Designing a nanobody against a ubiquitin-like protein from Amoebophrya

A tryptophan, with its broad double ring, was the most distinctive residue of this site. It sat on a strand with a glutamate two places along, near a helix bearing both greasy and polar side chains. The target was a ubiquitin-like domain-containing protein from an unclassified Amoebophrya, possibly just one domain of it, and the binder was a nanobody of 124 residues.

Target sequence: MPPKEAKVHPAAVPPLVVFVINAKTGATVWAEISTKVLVARLKRVVELQTGIPPKDMMLVNKGEALIDDKLIGDSRIDPFSTIMMLDGRDIPENPGGDEEAAAEEKK

Starting nanobody: QVKLEESGGGLVQAGGSLRLSCAASERISSTSRMAWFRQAPGAEREFVAVIFWGDGSTYYADSVKGRFTISRDNAKVTVYLQMNNLKREDTAVYFCAVFPPVGGGEITLRYSYWGQGTQVTVSS

Predicted complex (target, then binder):
């Protein structure tokens, strides 16, 4: 093993690059994120840009909501993937039954 | 503030090729990134390809690897997307974006500037 067998420096891990898209407005940011931060931390930074409180914010990757207490590196996010940011207050309480109505209300 | 102008979209048969262009209104820094995104009707906007302006490094979405090539002309401040072996699934409005450098710590957000989009339609 040419690398150090006794020590691994996590700072050598490159940042993950993703695109965060506001689903309502289309606004898009390029995000370079350390894999060692929590999803909750990302939501706090996105709140500064959007005003959506993290408790109401959903970040969705490939149809799956990211979980606040997971590290970015543990969230199965591919480089250069698109993460949709949604205001959770816009999502109907009865999932699966209201998709067509929700689409019409999206004005 | 950078302005982006896309061109080269159109109607093409499946298996065909198109080349998209995106010209920037002013010089961009070597640490900027230029990218193509696309959005099909009723779908979310998705990443297609990116080029790092300084060293020319490129990355592609899995769905286009081997078929699309992003490139640049520094003198014209223009990025290109060569699209080969087009499929019906490639039908979308294609947007050019530039992401200028910003400083940051553990999380860096780069605000993007967008072109107006150019329609690509792939017929069967």
């Amino acid at each position: 093993m040419p690398p150090k067998e006794a020590k691994v420096h996590p700072a050598a891990v490159p940042p993950l690059v993703v695109f965060v898209i506001n689903a309502k407005t289309g606004a898009t940011v390029w995000a370079e994120i350390s894999t060692k931060v929590l999803v909750a931390r990302l939501k706090r930074v996105v709140e500064l840009q959007t005003g959506i409180p993290p408790k109401d914010m959903m970040l969705v990757n490939k149809g799956e909501a990211l979980i606040d207490d997971k590290l970015i590196g543990d969230s199965r996010i591919d480089p250069f993937s698109t993460i949709m940011m949604l205001d959770g207050r816009d999502i109907p309480e009865n999932p699966g039954g209201d998709e067509e109505a929700a689409a019409e209300e999206k004005k | 503030q950078v302005k982006l102008e896309e061109s080269g979209g159109g109607l093409v048969q499946a298996g065909g090729s198109l080349r998209l262009s995106c010209a920037a209104s002013e010089r961009i820094s070597s640490t900027s990134r230029m990218a193509w995104f696309r959005q099909a009707p009723g779908a979310e906007r998705e990443f297609v390809a990116v080029i790092f302006w300084g060293d020319g490094s490129t990355y592609y979405a899995d769905s286009v690897k081997g078929r699309f090539t992003i490139s640049r002309d520094n003198a014209k401040v223009t990025v290109y997307l060569q699209m080969n072996n087009l499929k019906r699934e490639d039908t979308a409005v294609y947007f050019c974006a530039v992401f200028p450098p910003v400083g940051g710590g553990e999380i860096t957000l780069r605000y993007s500037y967008w072109g107006q989009g150019t329609q690509v339609t792939v017929s069967s």

All structures and binding effects here were computed, not measured, and could be mistaken. Numbering runs sequentially along each chain and follows no antibody scheme. Each trial was made from, and compared with, the best design so far, called the parent sequence. The starting nanobody had no reliable placement on the target.

In trial 1, F52V+I107W reduced predicted binding. These replacements shrank a side chain in the nanobody's second binding loop, CDR2, and enlarged one in the third, CDR3. Neither design could be placed with confidence, so contacts could not explain the loss.

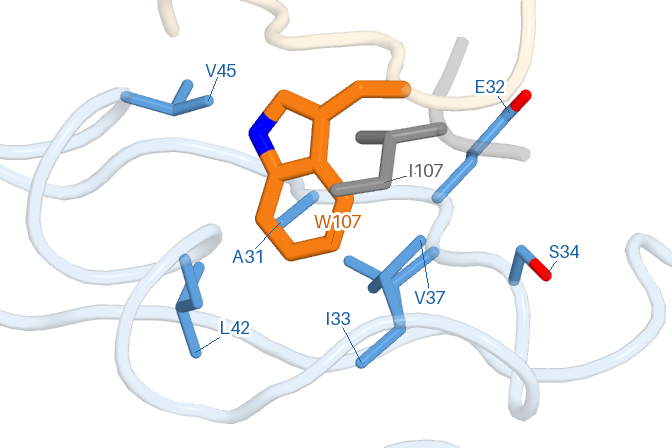
I107W near target A31, E32, I33, S34, V37, L42 and V45, with the old side chain gray, the new one orange and target residues blue. Here and below, any dashes link polar atoms that lie close in one sampled model; some don't hold up in repeat predictions, and the text doesn't count them.

In trial 2, the prediction for T108V in CDR3 was a gain. A defined complex emerged, with a hydrogen bond between the backbones of binder V108 and target E32. Threonine has the same backbone, so trading its hydroxyl for a methyl probably helped indirectly, perhaps by settling the loop along the target strand. This became the parent sequence.

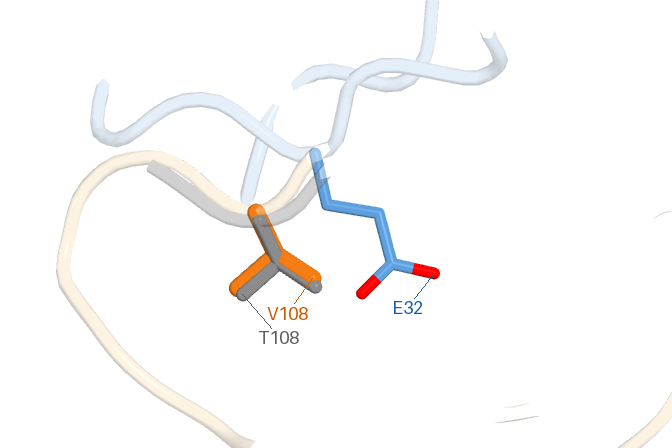
T108V beside target E32.

With E106D+V108T present in trial 3, the binder's hold was expected to loosen. In the parent sequence, E106 of CDR3 made a backbone hydrogen bond with target S34, rested against S34 and V37, and formed a salt bridge with R41. The variant had no dependable placement. Aspartate keeps the charge with less reach, but undoing T108V could have caused the loss by itself.

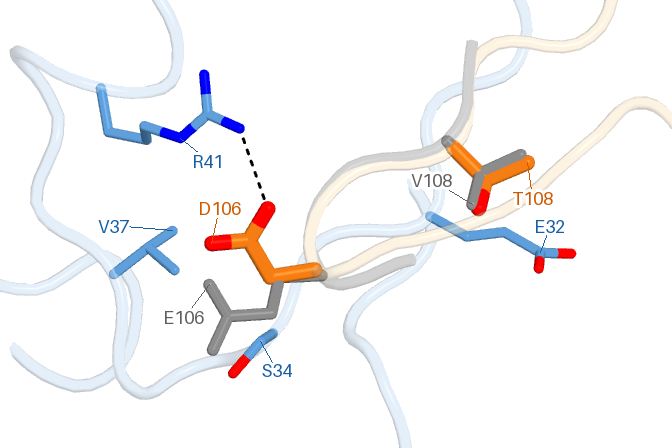
E106D+V108T with target E32, S34, V37 and R41.

Applied in trial 4, R110Y in CDR3 was predicted to be highly detrimental. The arginine had paired backbones with target W30, lain against that residue and formed a salt bridge with E32. Uncharged tyrosine cannot make that bridge, which may be why the complex became uncertain.

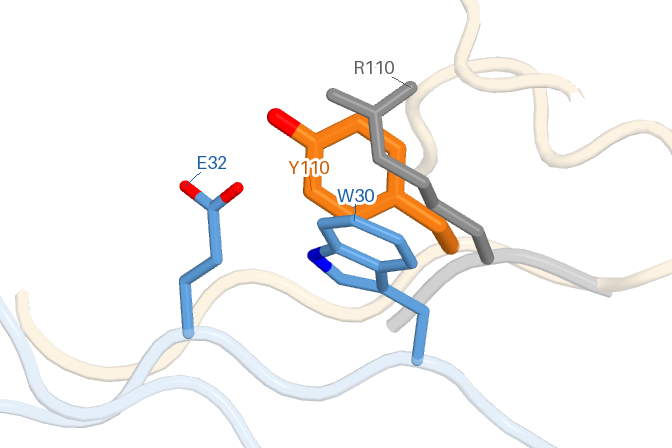
R110Y with target W30 and E32.

In trial 5, E106L decreased the modelled affinity, and the nanobody's position was no longer clear. Leucine might suit the greasy target V37, but it offers nothing to the positive R41, suggesting that the glutamate's charge mattered.

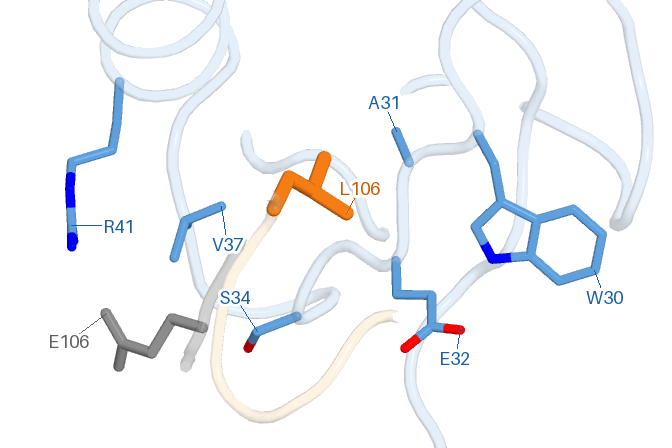
E106L laid onto the parent sequence's pose, with target W30, A31, E32, S34, V37 and R41.

When Y59T was applied in trial 6, binding was predicted to weaken. This CDR2 tyrosine had leaned on F80 in a target loop. The much shorter threonine probably could not replace that aromatic contact, though there was no trustworthy placement to inspect.

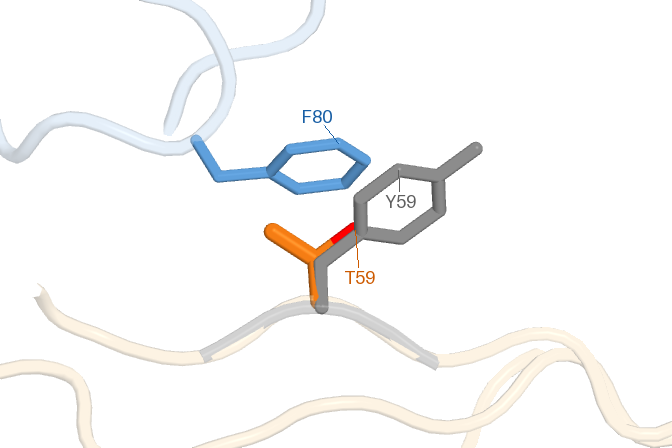
Y59T laid onto the parent sequence's pose, beside target F80.

In trial 7, F52I+Y111N left predicted binding about the same. Binder F52 had touched target W30 and F80, whereas isoleucine found no consistent partner. Binder Y111 had rested on target Q49 and hydrogen-bonded to it, whereas asparagine only grazed it. The contacts did not explain why this cost so little, and the parent sequence was kept.

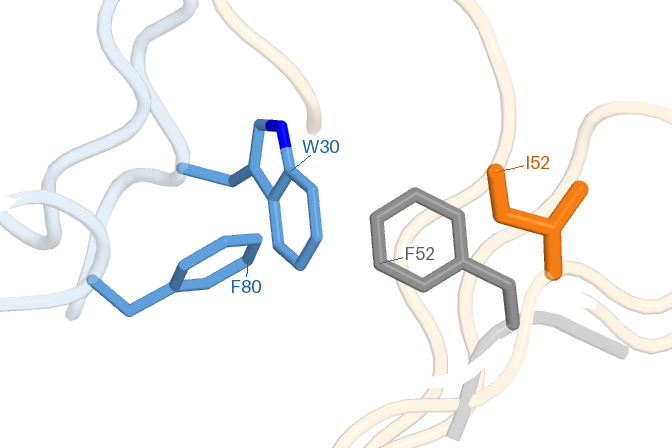
F52I with target W30 and F80.

The computed call for Y111S+S112R in trial 8 was a loss. The tyrosine had engaged target Q49, and its CDR3 neighbor S112 had hydrogen-bonded to the backbone of target T28. The variant could not be placed reliably, and neither replacement could be blamed alone.

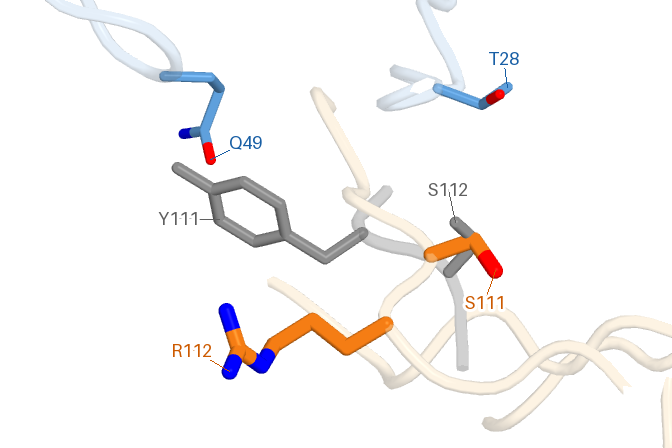
Y111S+S112R with target T28 and Q49.

With R110K in trial 9, the hold on the target was expected to loosen. The complex again became uncertain, although lysine keeps the positive charge. Arginine's flat, hydrogen-bonding tip may be better suited to lying against target W30 while reaching E32.

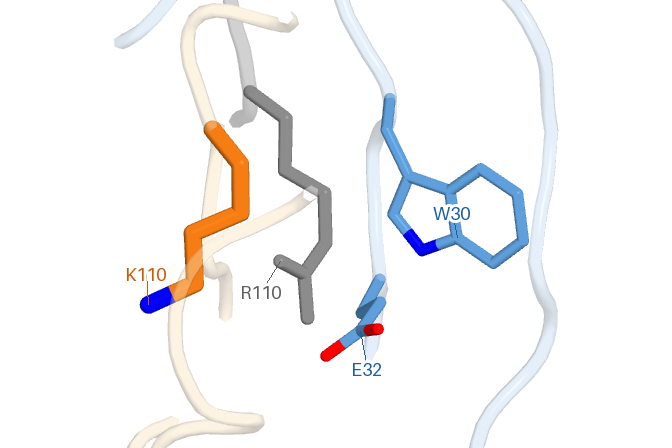
R110K with target W30 and E32.

In trial 10, S112G was predicted to be highly beneficial. The serine's hydrogen bond to target T28 disappeared and glycine only brushed that residue, but binder Y111 gained a contact with target V29. Removing the serine may have let the loop settle into a fit worth more than the bond. The parent sequence now carried T108V+S112G.

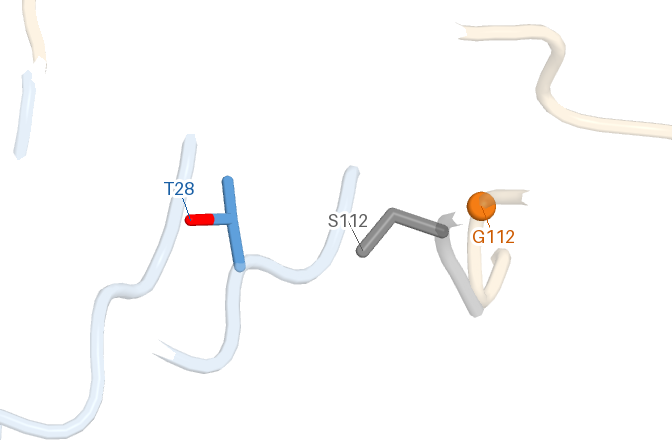
S112G beside target T28.

Within this new parent sequence, R110Y in trial 11 greatly decreased predicted affinity. Tyrosine kept both the backbone bond and the packing with target W30, but the salt bridge to E32 became an ordinary hydrogen bond. That pointed to the lost charge pairing as the likely cost.

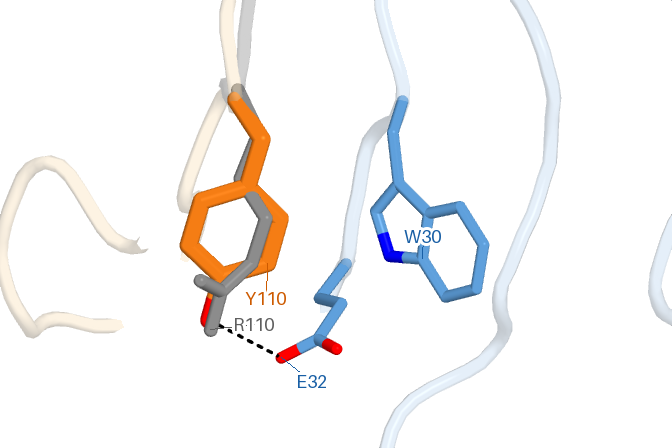
R110Y beside target W30 and E32.

When F52Y+G112P was applied in trial 12, binding was expected to strengthen. Binder Y52 stayed against target W30 but no longer met F80, and P112, like glycine, scarcely reached target T28. Proline restricts the backbone and may have steadied the loop, but the contacts showed no clear cause and neither replacement was tested alone. Both joined T108V in the parent sequence.

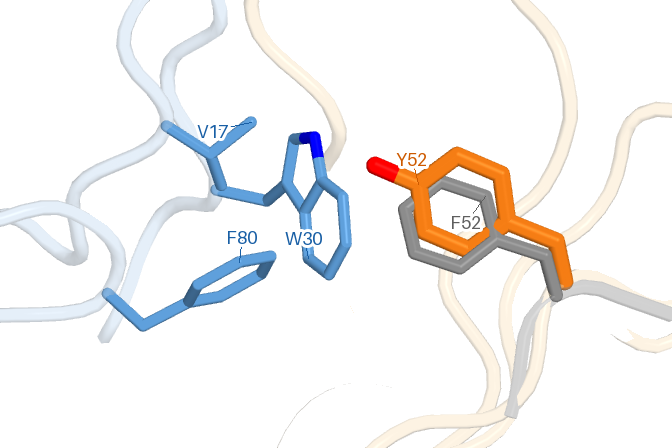
F52Y with target V17, W30 and F80.

In trial 13, R110Y sharply reduced predicted binding in this background too. Tyrosine kept its contacts with target W30, and both touched and hydrogen-bonded to E32, yet the salt bridge was gone. Binder F99 also came away from target F19. Extra packing apparently could not make up for the charge.

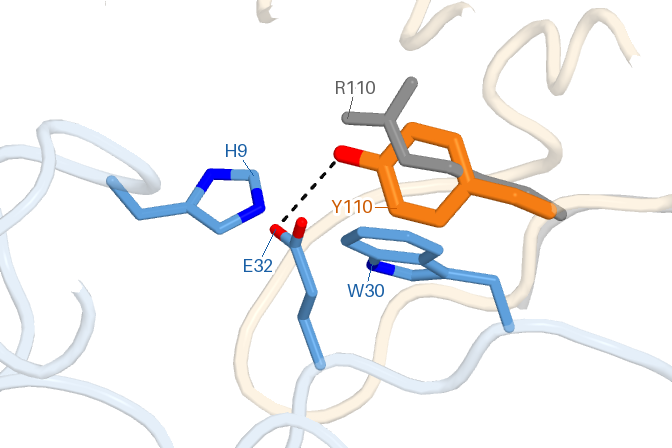
R110Y with target H9, W30 and E32.

The prediction for I107M in trial 14 was a large loss. The isoleucine had nestled against target V37 and the helix residues R41, L42 and V45. Methionine kept the helix contacts but traded V37 for target I33, and binder E106 stopped packing against R41. A flexible, unbranched chain may have fitted this hydrophobic patch differently enough to disturb its neighbor.

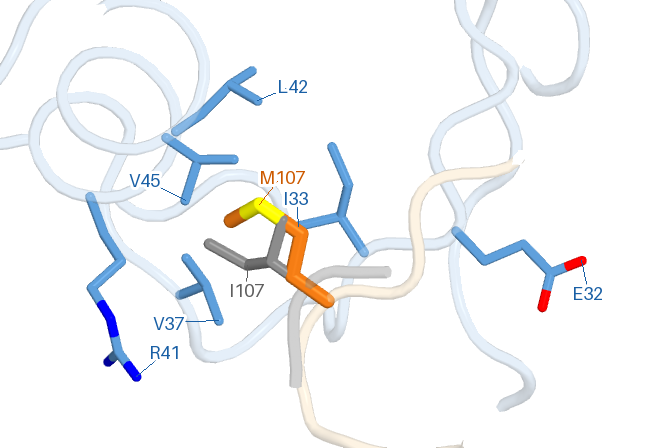
I107M with target E32, I33, V37, R41, L42 and V45.

With I107V in trial 15, the modelled hold loosened. Valine, one carbon smaller, still met target L42 and V45 but fell short of V37 and R41, and binder E106 again lost its packing against R41. The penalty was milder than with methionine, perhaps because valine shares isoleucine's branch next to the backbone.

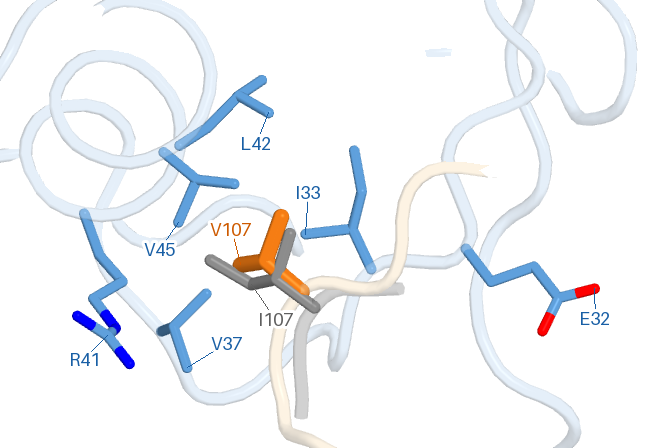
I107V with target E32, I33, V37, R41, L42 and V45.

Applied alone in trial 16, V108T was predicted to be very harmful to binding. The backbone bond to target E32 survived, while binder F99 lost touch with target F19. The local contacts did not explain so large a drop, which suggested an indirect effect of the polar hydroxyl on how CDR3 sat.

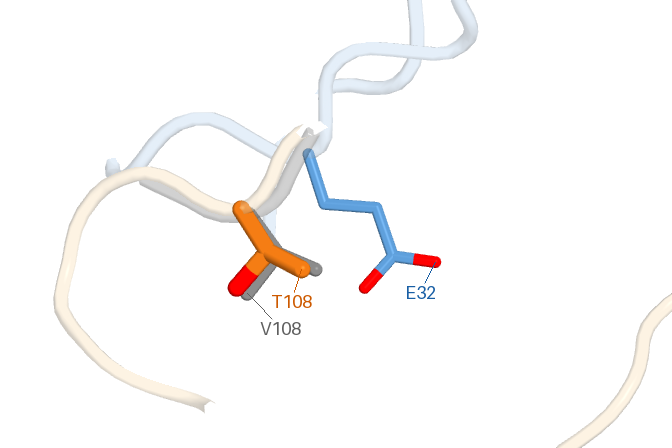
V108T beside target E32.

In trial 17, R33H in CDR1 decreased the computed affinity. Histidine still lay against target W30 but lacked the arginine's salt bridge to E32, probably because it is shorter and mostly neutral. Binder Y52 also left W30, and binder E106 lost its packing against target S34 and R41.

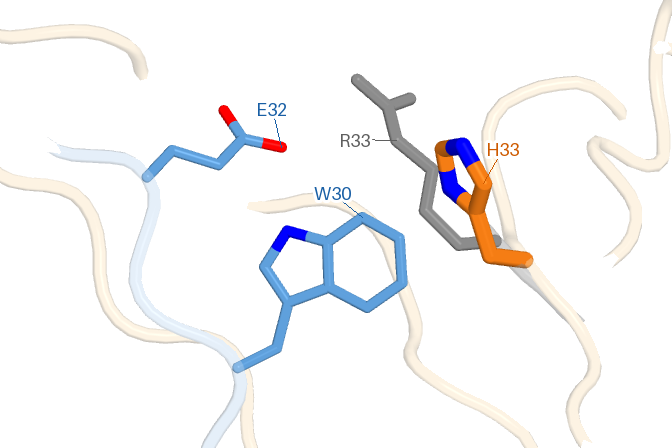
R33H with target W30 and E32.

When I107L+V108L was applied in trial 18, binding was expected to weaken greatly. Binder L108 kept the backbone bond to target E32. Like methionine before it, L107 traded target V37 for I33, and binder E106 no longer packed against R41. Both replacements removed a branch next to the backbone, a feature that favors extended strands, but their effects could not be separated.

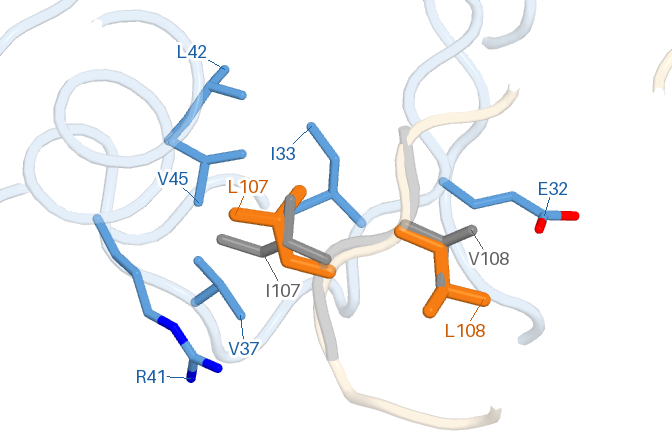
I107L+V108L with target E32, I33, V37, R41, L42 and V45.

The best design overall came from trial 12 and carried F52Y+T108V+S112P relative to the start. It was predicted to bind far better than the starting nanobody, with a confidently modelled interface.

Final nanobody: QVKLEESGGGLVQAGGSLRLSCAASERISSTSRMAWFRQAPGAEREFVAVIYWGDGSTYYADSVKGRFTISRDNAKVTVYLQMNNLKREDTAVYFCAVFPPVGGGEIVLRYPYWGQGTQVTVSS

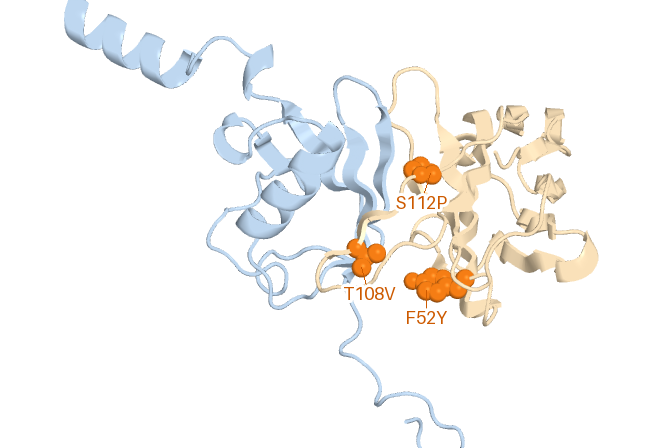
The whole final complex, with the target pale blue, the binder pale orange and the side chains that differ from the start as orange spheres.

The predictions favored a binder whose CDR3 ran alongside the target strand, with the backbones of positions 106, 108 and 110 bonded to target S34, E32 and W30 respectively. They favored glutamate at 106 to meet target R41, isoleucine at 107 to span target V37 and the helix, and valine at 108. Arginines at binder positions 33 and 110 each lay against target W30 and paired with E32.

Around that core, the interface was mostly aromatic and hydrophobic. Binder F37, F47, V50, Y52, Y59 and F99 covered the patch formed by target F19, W30 and F80, while binder L109 and Y111 reached target V29 and the helix. Several of these were never varied, and positions 52 and 111 tolerated a joint change. At 112, the better designs carried glycine or proline and needed no hydrogen bond to target T28.

The predictions argued against giving up any of the salt bridges, swapping the arginine at 110 even for lysine, reshaping the isoleucine at 107, or putting threonine at 59 or 108.